Side-chain replacements in a minibinder against an aphid protein kinase

The target was a non-specific serine/threonine protein kinase from Aphidinae, possibly a single domain of the full protein. Its sequence was: MDSYNIVGVLGRGAFGVVELVRDFNLKKLAVMKTIHIKSMSTKNVKEAIKEIQILQMLNHPNIIRYYNSFQNKQSFHIIMEYAIHGTLENFVNKCSQTSNYIAQNCVLNIFSQLTMAVDYIHKMKIIHSDINPMNILLTGSQGTIVKLGDFGSSRILTNDKIIGENWCTPCYMSPEQCCGKPLRLKTDIWQIGCVLYYLITSKHPFYAESLADTISSIVEGVLSFSEKITFYDNDVIMLLHELLNRDPTVRPNASAILSNPFILPYVLNSNCHWPKSGRKVLNKNY

The starting design was a helical minibinder of 92 residues: SLLTKEDAIQVVEFLIEKLKEMPEEKEFREIAKALKEELEKAKSDEEAQKAIIKVFEKNPKLIFFFVKAKHKVLYPDYDNMSPLEKAVYEEN

The two are predicted to dock like this:
Amino acid sequence: MDSYNIVGVLGRGAFGVVELVRDFNLKKLAVMKTIHIKSMSTKNVKEAIKEIQILQMLNHPNIIRYYNSFQNKQSFHIIMEYAIHGTLENFVNKCSQTSNYIAQNCVLNIFSQLTMAVDYIHKMKIIHSDINPMNILLTGSQGTIVKLGDFGSSRILTNDKIIGENWCTPCYMSPEQCCGKPLRLKTDIWQIGCVLYYLITSKHPFYAESLADTISSIVEGVLSFSEKITFYDNDVIMLLHELLNRDPTVRPNASAILSNPFILPYVLNSNCHWPKSGRKVLNKNY
Amino acid sequence: SLLTKEDAIQVVEFLIEKLKEMPEEKEFREIAKALKEELEKAKSDEEAQKAIIKVFEKNPKLIFFFVKAKHKVLYPDYDNMSPLEKAVYEEN
């Protein structure tokens, strides 16, 4: 069903393009990811099919929604939700231009929604493995609704060992990814810890100029904190240290994170952009 | 904005019925029933929220069920509704 008009290009990658499209019948904006399969190896085709299969399983307010997919002779096309406020990285960059820090309630609102998305996929035994500020999107009328996206590196946890094969976001890699150890659900916990660090400091954790230096920093280095941590409650900073434990067995799971009393209010008060039951649709306060 | 007392009761009522379908979660159903009684006694949205937090600190696994219930009850995804659910939603 080819009922989409291309509005513009949002990005390009090694095997395809991401475009803003409009549904011809409903006039609704969506994102179309096109993966060119003609020149891809059998392995890369299997990865593209796996992404589609995982996206079809997911239905959560904090996860980019899958609408449809179709294939022609040379390409897979995936139609997904359009998040109108862009990436978390864009948001943090804008905040850095006007403020010394991001308010704690904003940090915890974003972090709690991300953690609820992670808890959801972990209950389904799905590992995302590439959580970073470019794969976290903002939407809703005020840009306060968080959506986890880009399941291209994701895996369903099985009894078989699964080794991460993508190196596209080095400074967010977990120690187990850097060492070639099997992926675990706790890999995602490390990565949301890196996102929490980024929200607090406005800096990517473990950044270095080379891949080798970045890997050394992740595995052996000391994480540098800015003076910005003085703007945040000790409970938040203590949680950050727990998430960034190099031993994945020590890291809390997503449910334990959500049970912290300073996180729970954000879980309870979270909204989505869907209309609330028994209320008129409004373009505010969601 | 805070989850209202009324919305919280609605979510917990749905959760109690859904936990009925899960006999292995019998303990959680009794905890949810007790929480409903506390919510009915609460005099403000703040008091209701404190009651919920206290229960979930002791019972972290219940959070997952509550979040699912909250999203299903308060924020239905229209495109994923059954035909009956859509008919009810459109009438409101």

The site centred on a hydrophobic, helical stretch of the target containing Leu264, Pro265 and Leu268, bordered by Met116, Lys123 and more polar loops. The binder covered it mainly with helices 3 and 4 and the following loop. All structures and binding outcomes here were computed predictions, not measurements.

K61D/L84A appeared to improve predicted binding greatly, and this mutant became the baseline. On binder helix 4, Lys61 had lacked a lasting partner, whereas Asp61 formed a salt bridge with target Lys123 and a hydrogen bond to Ser255. The pose shifted, bringing binder Pro60 against Ser255 too. Position 84 stayed off the interface, so placing an acid beside the target's lysine was the likelier cause, though it was not tested alone.

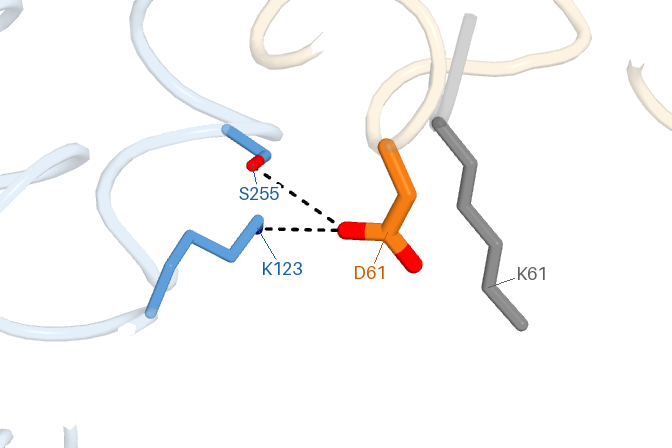
K61D is shown with target Lys123 and Ser255, with the old side chain gray, the new one orange and the target's residues blue. Dashes in these pictures mark polar contacts in a single prediction; the description keeps to bonds found in a majority of the models.

The sequence containing D7E/P60E was predicted to bind far more loosely and was dropped. Lengthening the acid at position 7 in helix 1 removed its salt bridge with target Lys276. In helix 4, Pro60 had rested against target Ser255 and Ser259, while Glu60 met Ser255 and Ala256 in a shifted pose. Either change could have been responsible.

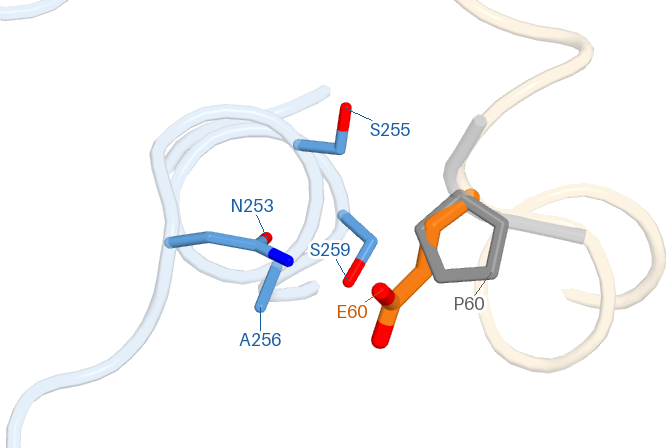
P60E is shown with target Asn253, Ser255, Ala256 and Ser259.

Had F64W/E85Y been adopted, the target would have been held far more weakly, according to the prediction. Phe64 in helix 4 had lain against target Tyr120 and Lys123, but tryptophan kept only Lys123, suggesting that the larger ring fitted poorly. Position 85 in helix 5 only grazed the target either way. New contacts from binder Asp77 and Tyr78 did not compensate.

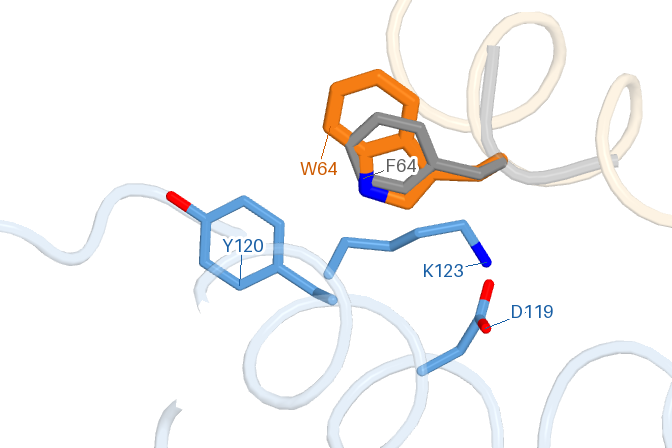
F64W is shown with target Asp119, Tyr120 and Lys123.

F56I/Y78V made predicted binding weaker and was set aside. Phe56 in helix 3 had spanned target Leu264 and Leu268, whereas the shorter isoleucine met Ser259 and Leu264. As the pose moved, binder Pro60 lost its packing and Asp61 its salt bridge, so the ring may have helped to seat helix 4. In the loop, Val78 gave up only a faint contact with target Trp274.

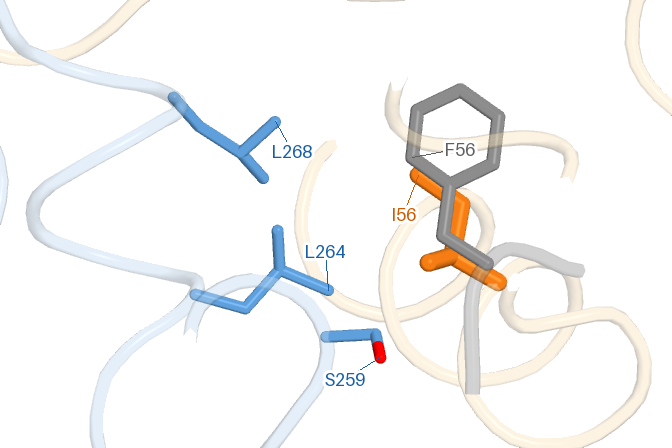
F56I is shown with target Ser259, Leu264 and Leu268.

When V73K/E90F was put into the binder, computed affinity fell sharply, and the baseline stood. Lys73 in helix 4 lost valine's marginal contact with target Arg279, while Phe90 in helix 5 gained one with Arg65. Repulsion between Lys73 and Arg279 was possible, but the binder took a different pose, which made any local explanation uncertain.

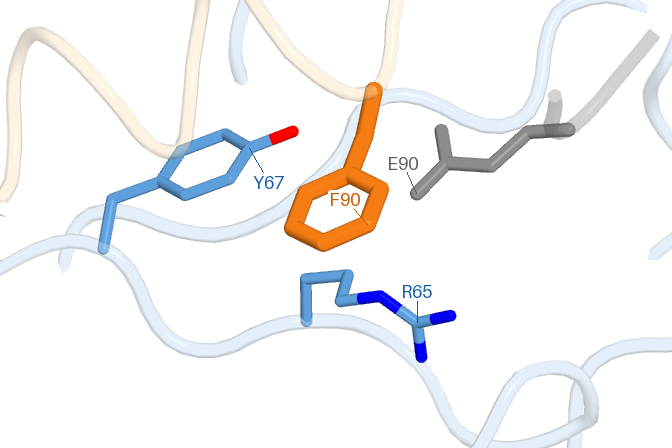
E90F is shown with target Arg65 and Tyr67, with the old binder laid onto the new pose.

S1G/K70Q appeared to impair modelled binding and was not kept. Lys70 in helix 4 had donated hydrogen bonds to the target backbone at Val267 and Ser270. Glutamine instead bonded to the backbone of Leu268 and leaned on Asn271. A charged amine probably suited the carbonyls at this helix end better than a neutral amide did. Binder residue 1 remained peripheral.

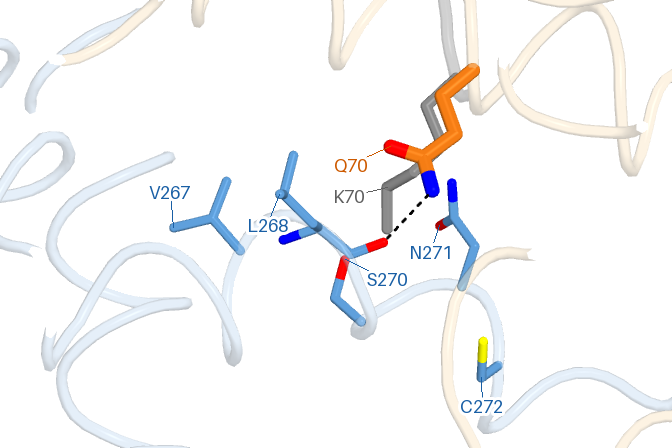
K70Q is shown with target Val267, Leu268, Ser270 and Asn271.

The sequence containing K68Q/E91D was predicted to bind more tightly and became the baseline. Gln68 in helix 4 settled against target Tyr120, where lysine had found no stable partner. Asp91 in helix 5 gave up glancing contacts with target Ser141 and Gln142. Glutamine's packing against the ring was a plausible source of the gain, although the replacements were not separated.

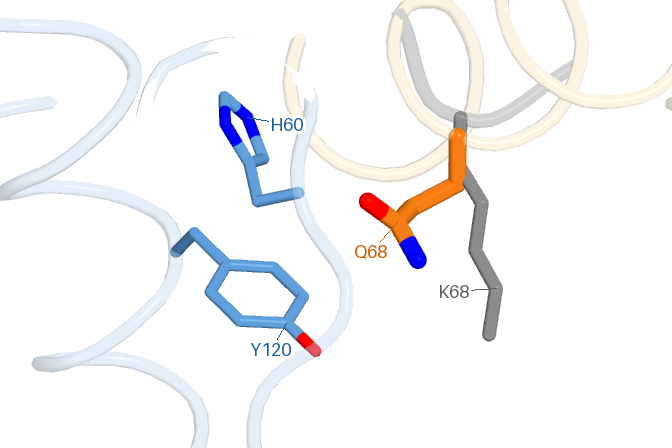
K68Q is shown with target His60 and Tyr120.

Had I53K/V67A been adopted, the expected hold on the target would have been much weaker. Lys53 in helix 3 still lay against target Leu264 and Pro265, but brought a charge to a nonpolar patch. Ala67 in helix 4 no longer reached target Met116, and binder Glu57 and Glu85 also lost contacts. Both replacements plausibly reduced hydrophobic burial.

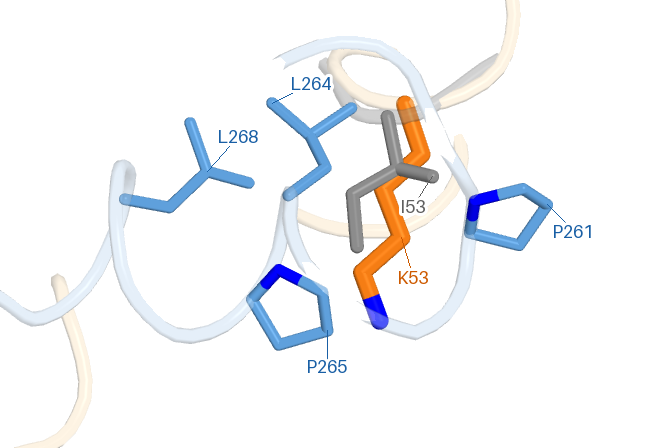
I53K is shown with target Pro261, Leu264, Pro265 and Leu268.

L3V/I52L made predicted binding stronger and was carried forward. Val3 in the N-terminal loop kept the backbone hydrogen bond to target Asn269, and Leu52 in helix 3 stayed against Leu268, so the local contacts did not explain the gain. A shift in pose may have helped: binder Tyr75 gained a backbone hydrogen bond to target Trp274, and binder Asn80 bonded to Asn59, although binder Glu85 left Leu282.

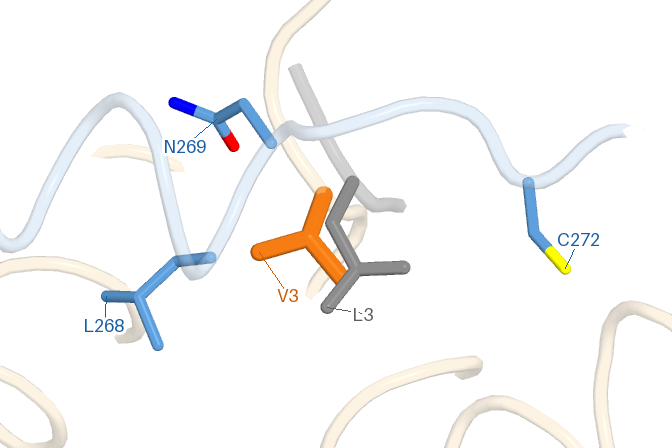
L3V is shown with target Leu268, Asn269 and Cys272.

When L2G/P60V was put into the binder, predicted affinity dropped steeply, and the mutant was discarded. Gly2 remained at the fringe, and Val60 met the same target serines as proline had. Elsewhere, binder Ile53, His71 and Tyr75 lost interactions with target Pro261, Cys272 and Asn271, respectively. Proline's rigid ring may have set the start of helix 4, which would also fit the P60E mutant, but neither replacement was tested alone.

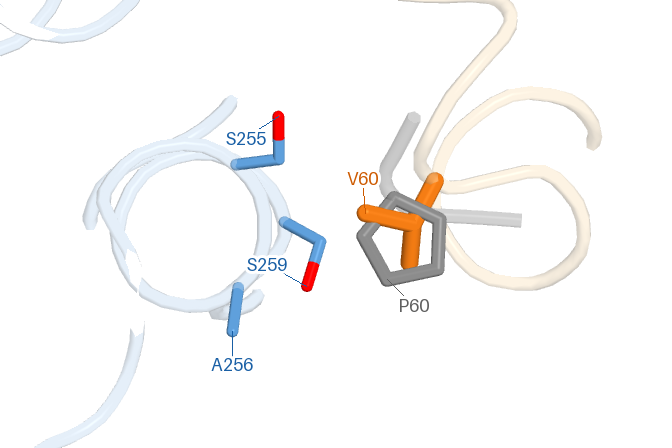
P60V is shown with target Ser255, Ala256 and Ser259.

D61W/D77Q appeared to impair predicted binding severely, leaving the baseline unchanged. Trp61 lay against target Lys123 but lacked aspartate's salt bridge and its hydrogen bond to Ser255. In the loop, Gln77 lost both the salt bridge to target Arg65 and the contact with Trp274. The loss of charge pairing was a likely cause.

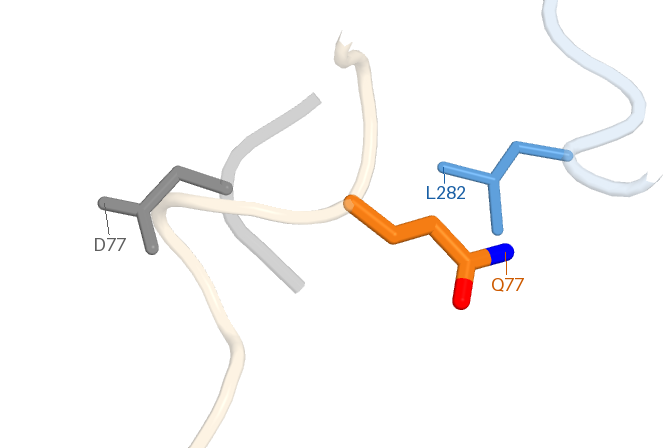
D77Q is shown with target Leu282, with the old binder laid onto the new pose.

The sequence containing Y78Q/E90K was predicted to bind about as tightly as the baseline and was not retained. Neither loop position 78 nor position 90 in helix 5 engaged the target consistently, before or after, which probably explained the tolerance.

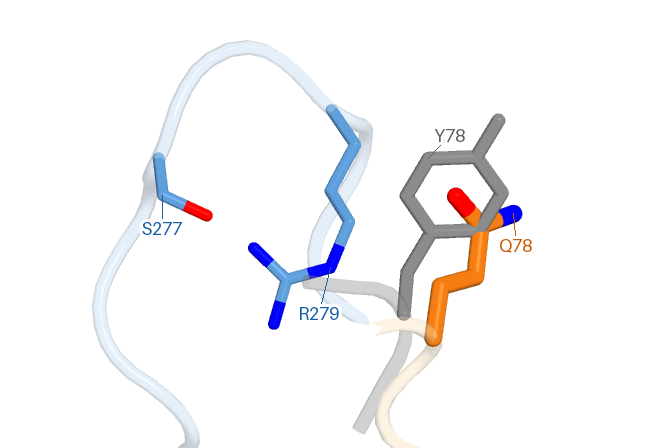
Y78Q is shown with target Ser277 and Arg279.

Had E57L/Y75F been adopted, the modelled grip on the target would have been far weaker. Leu57 in helix 3 kept glutamate's contact with target Pro261. In the loop, Phe75 rested against target Asn271 and Trp274 but lost the hydrogen bonds to them and the contact with Cys272. Binder Ile53 and His71 also lost packing. The missing hydroxyl was a reasonable suspect, though Leu57 could have contributed.

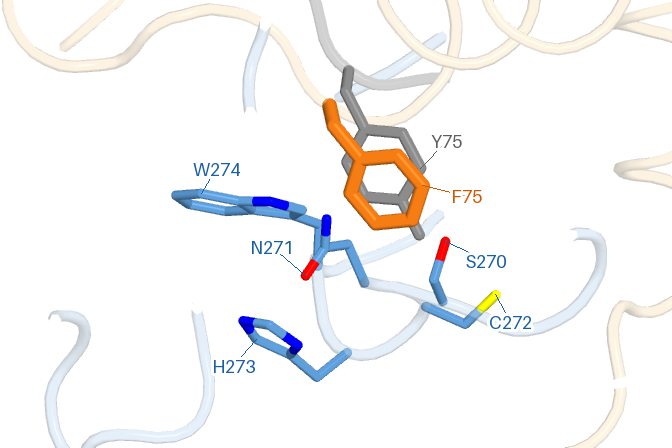
Y75F is shown with target Asn271, Cys272 and Trp274.

F56L/K70I made computed binding weaker and was rejected. Leu56 kept target Leu264 but lost Leu268, as isoleucine had done, again suggesting that the phenyl ring supplied useful reach. Ile70, with no side-chain donor, lost lysine's hydrogen bonds to target Val267, Leu268 and Ser270. New packing elsewhere against Leu268 and Trp274 did not make up the difference.

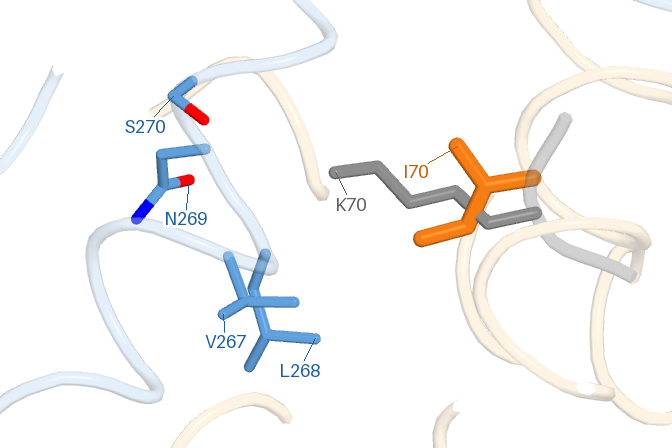
K70I is shown with target Val267, Leu268, Asn269 and Ser270.

When D79T/Y89D was put into the binder, predicted affinity held roughly level, and the baseline stayed. In the loop, Thr79 exchanged a contact with target Ser277 for a hydrogen bond to Arg65 and packing against Lys276. Asp89 in helix 5 also reached Lys276, where tyrosine had been unengaged. Binder Asn80 lost its bond to target Asn59, so gains and losses may have cancelled.

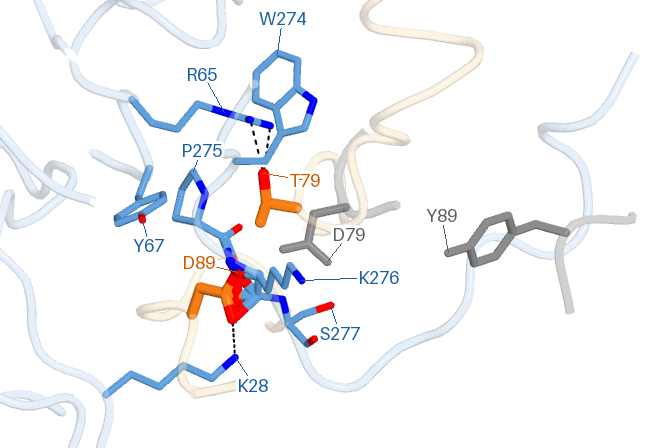
D79T/Y89D is shown with target residues including Arg65, Lys276 and Ser277.

The best design overall carried L3V/I52L/K61D/K68Q/L84A/E91D. It was predicted to bind far more strongly than the start, with a confidently modelled interface. Its sequence was: SLVTKEDAIQVVEFLIEKLKEMPEEKEFREIAKALKEELEKAKSDEEAQKALIKVFEKNPDLIFFFVQAKHKVLYPDYDNMSPAEKAVYEDN

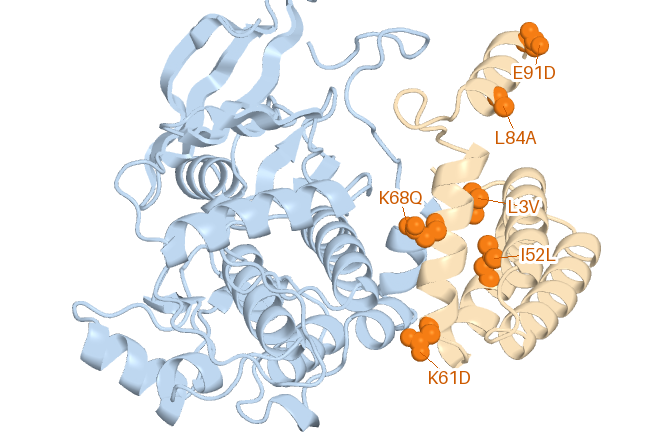
The whole final complex is shown with the target pale blue, the binder pale orange and side chains that differ from the start as orange spheres.

Because replacements came in pairs, the preferences of single positions remained inferences. The predictions favored hydrophobic cover for the target's Leu264–Leu268 stretch, supplied by binder Leu52, Ile53, Phe56, Ile63 and Phe66, with Val67 on target Met116. On helix 4 they also favored proline at 60, aspartate at 61 facing target Lys123, phenylalanine at 64 and glutamine at 68 against target Tyr120, and lysine at 70 to bond with the target backbone. In the following loop they favored tyrosine at 75 for target Asn271 and aspartate at 77 for target Arg65, while positions 78, 79, 89 and 90 tolerated the polar replacements tried. The changes to avoid, on these predictions, were a charge at 53, smaller side chains at 56 or 67, a bulkier ring at 64, and loss of Pro60 or of the polar groups at 61, 70, 75 and 77.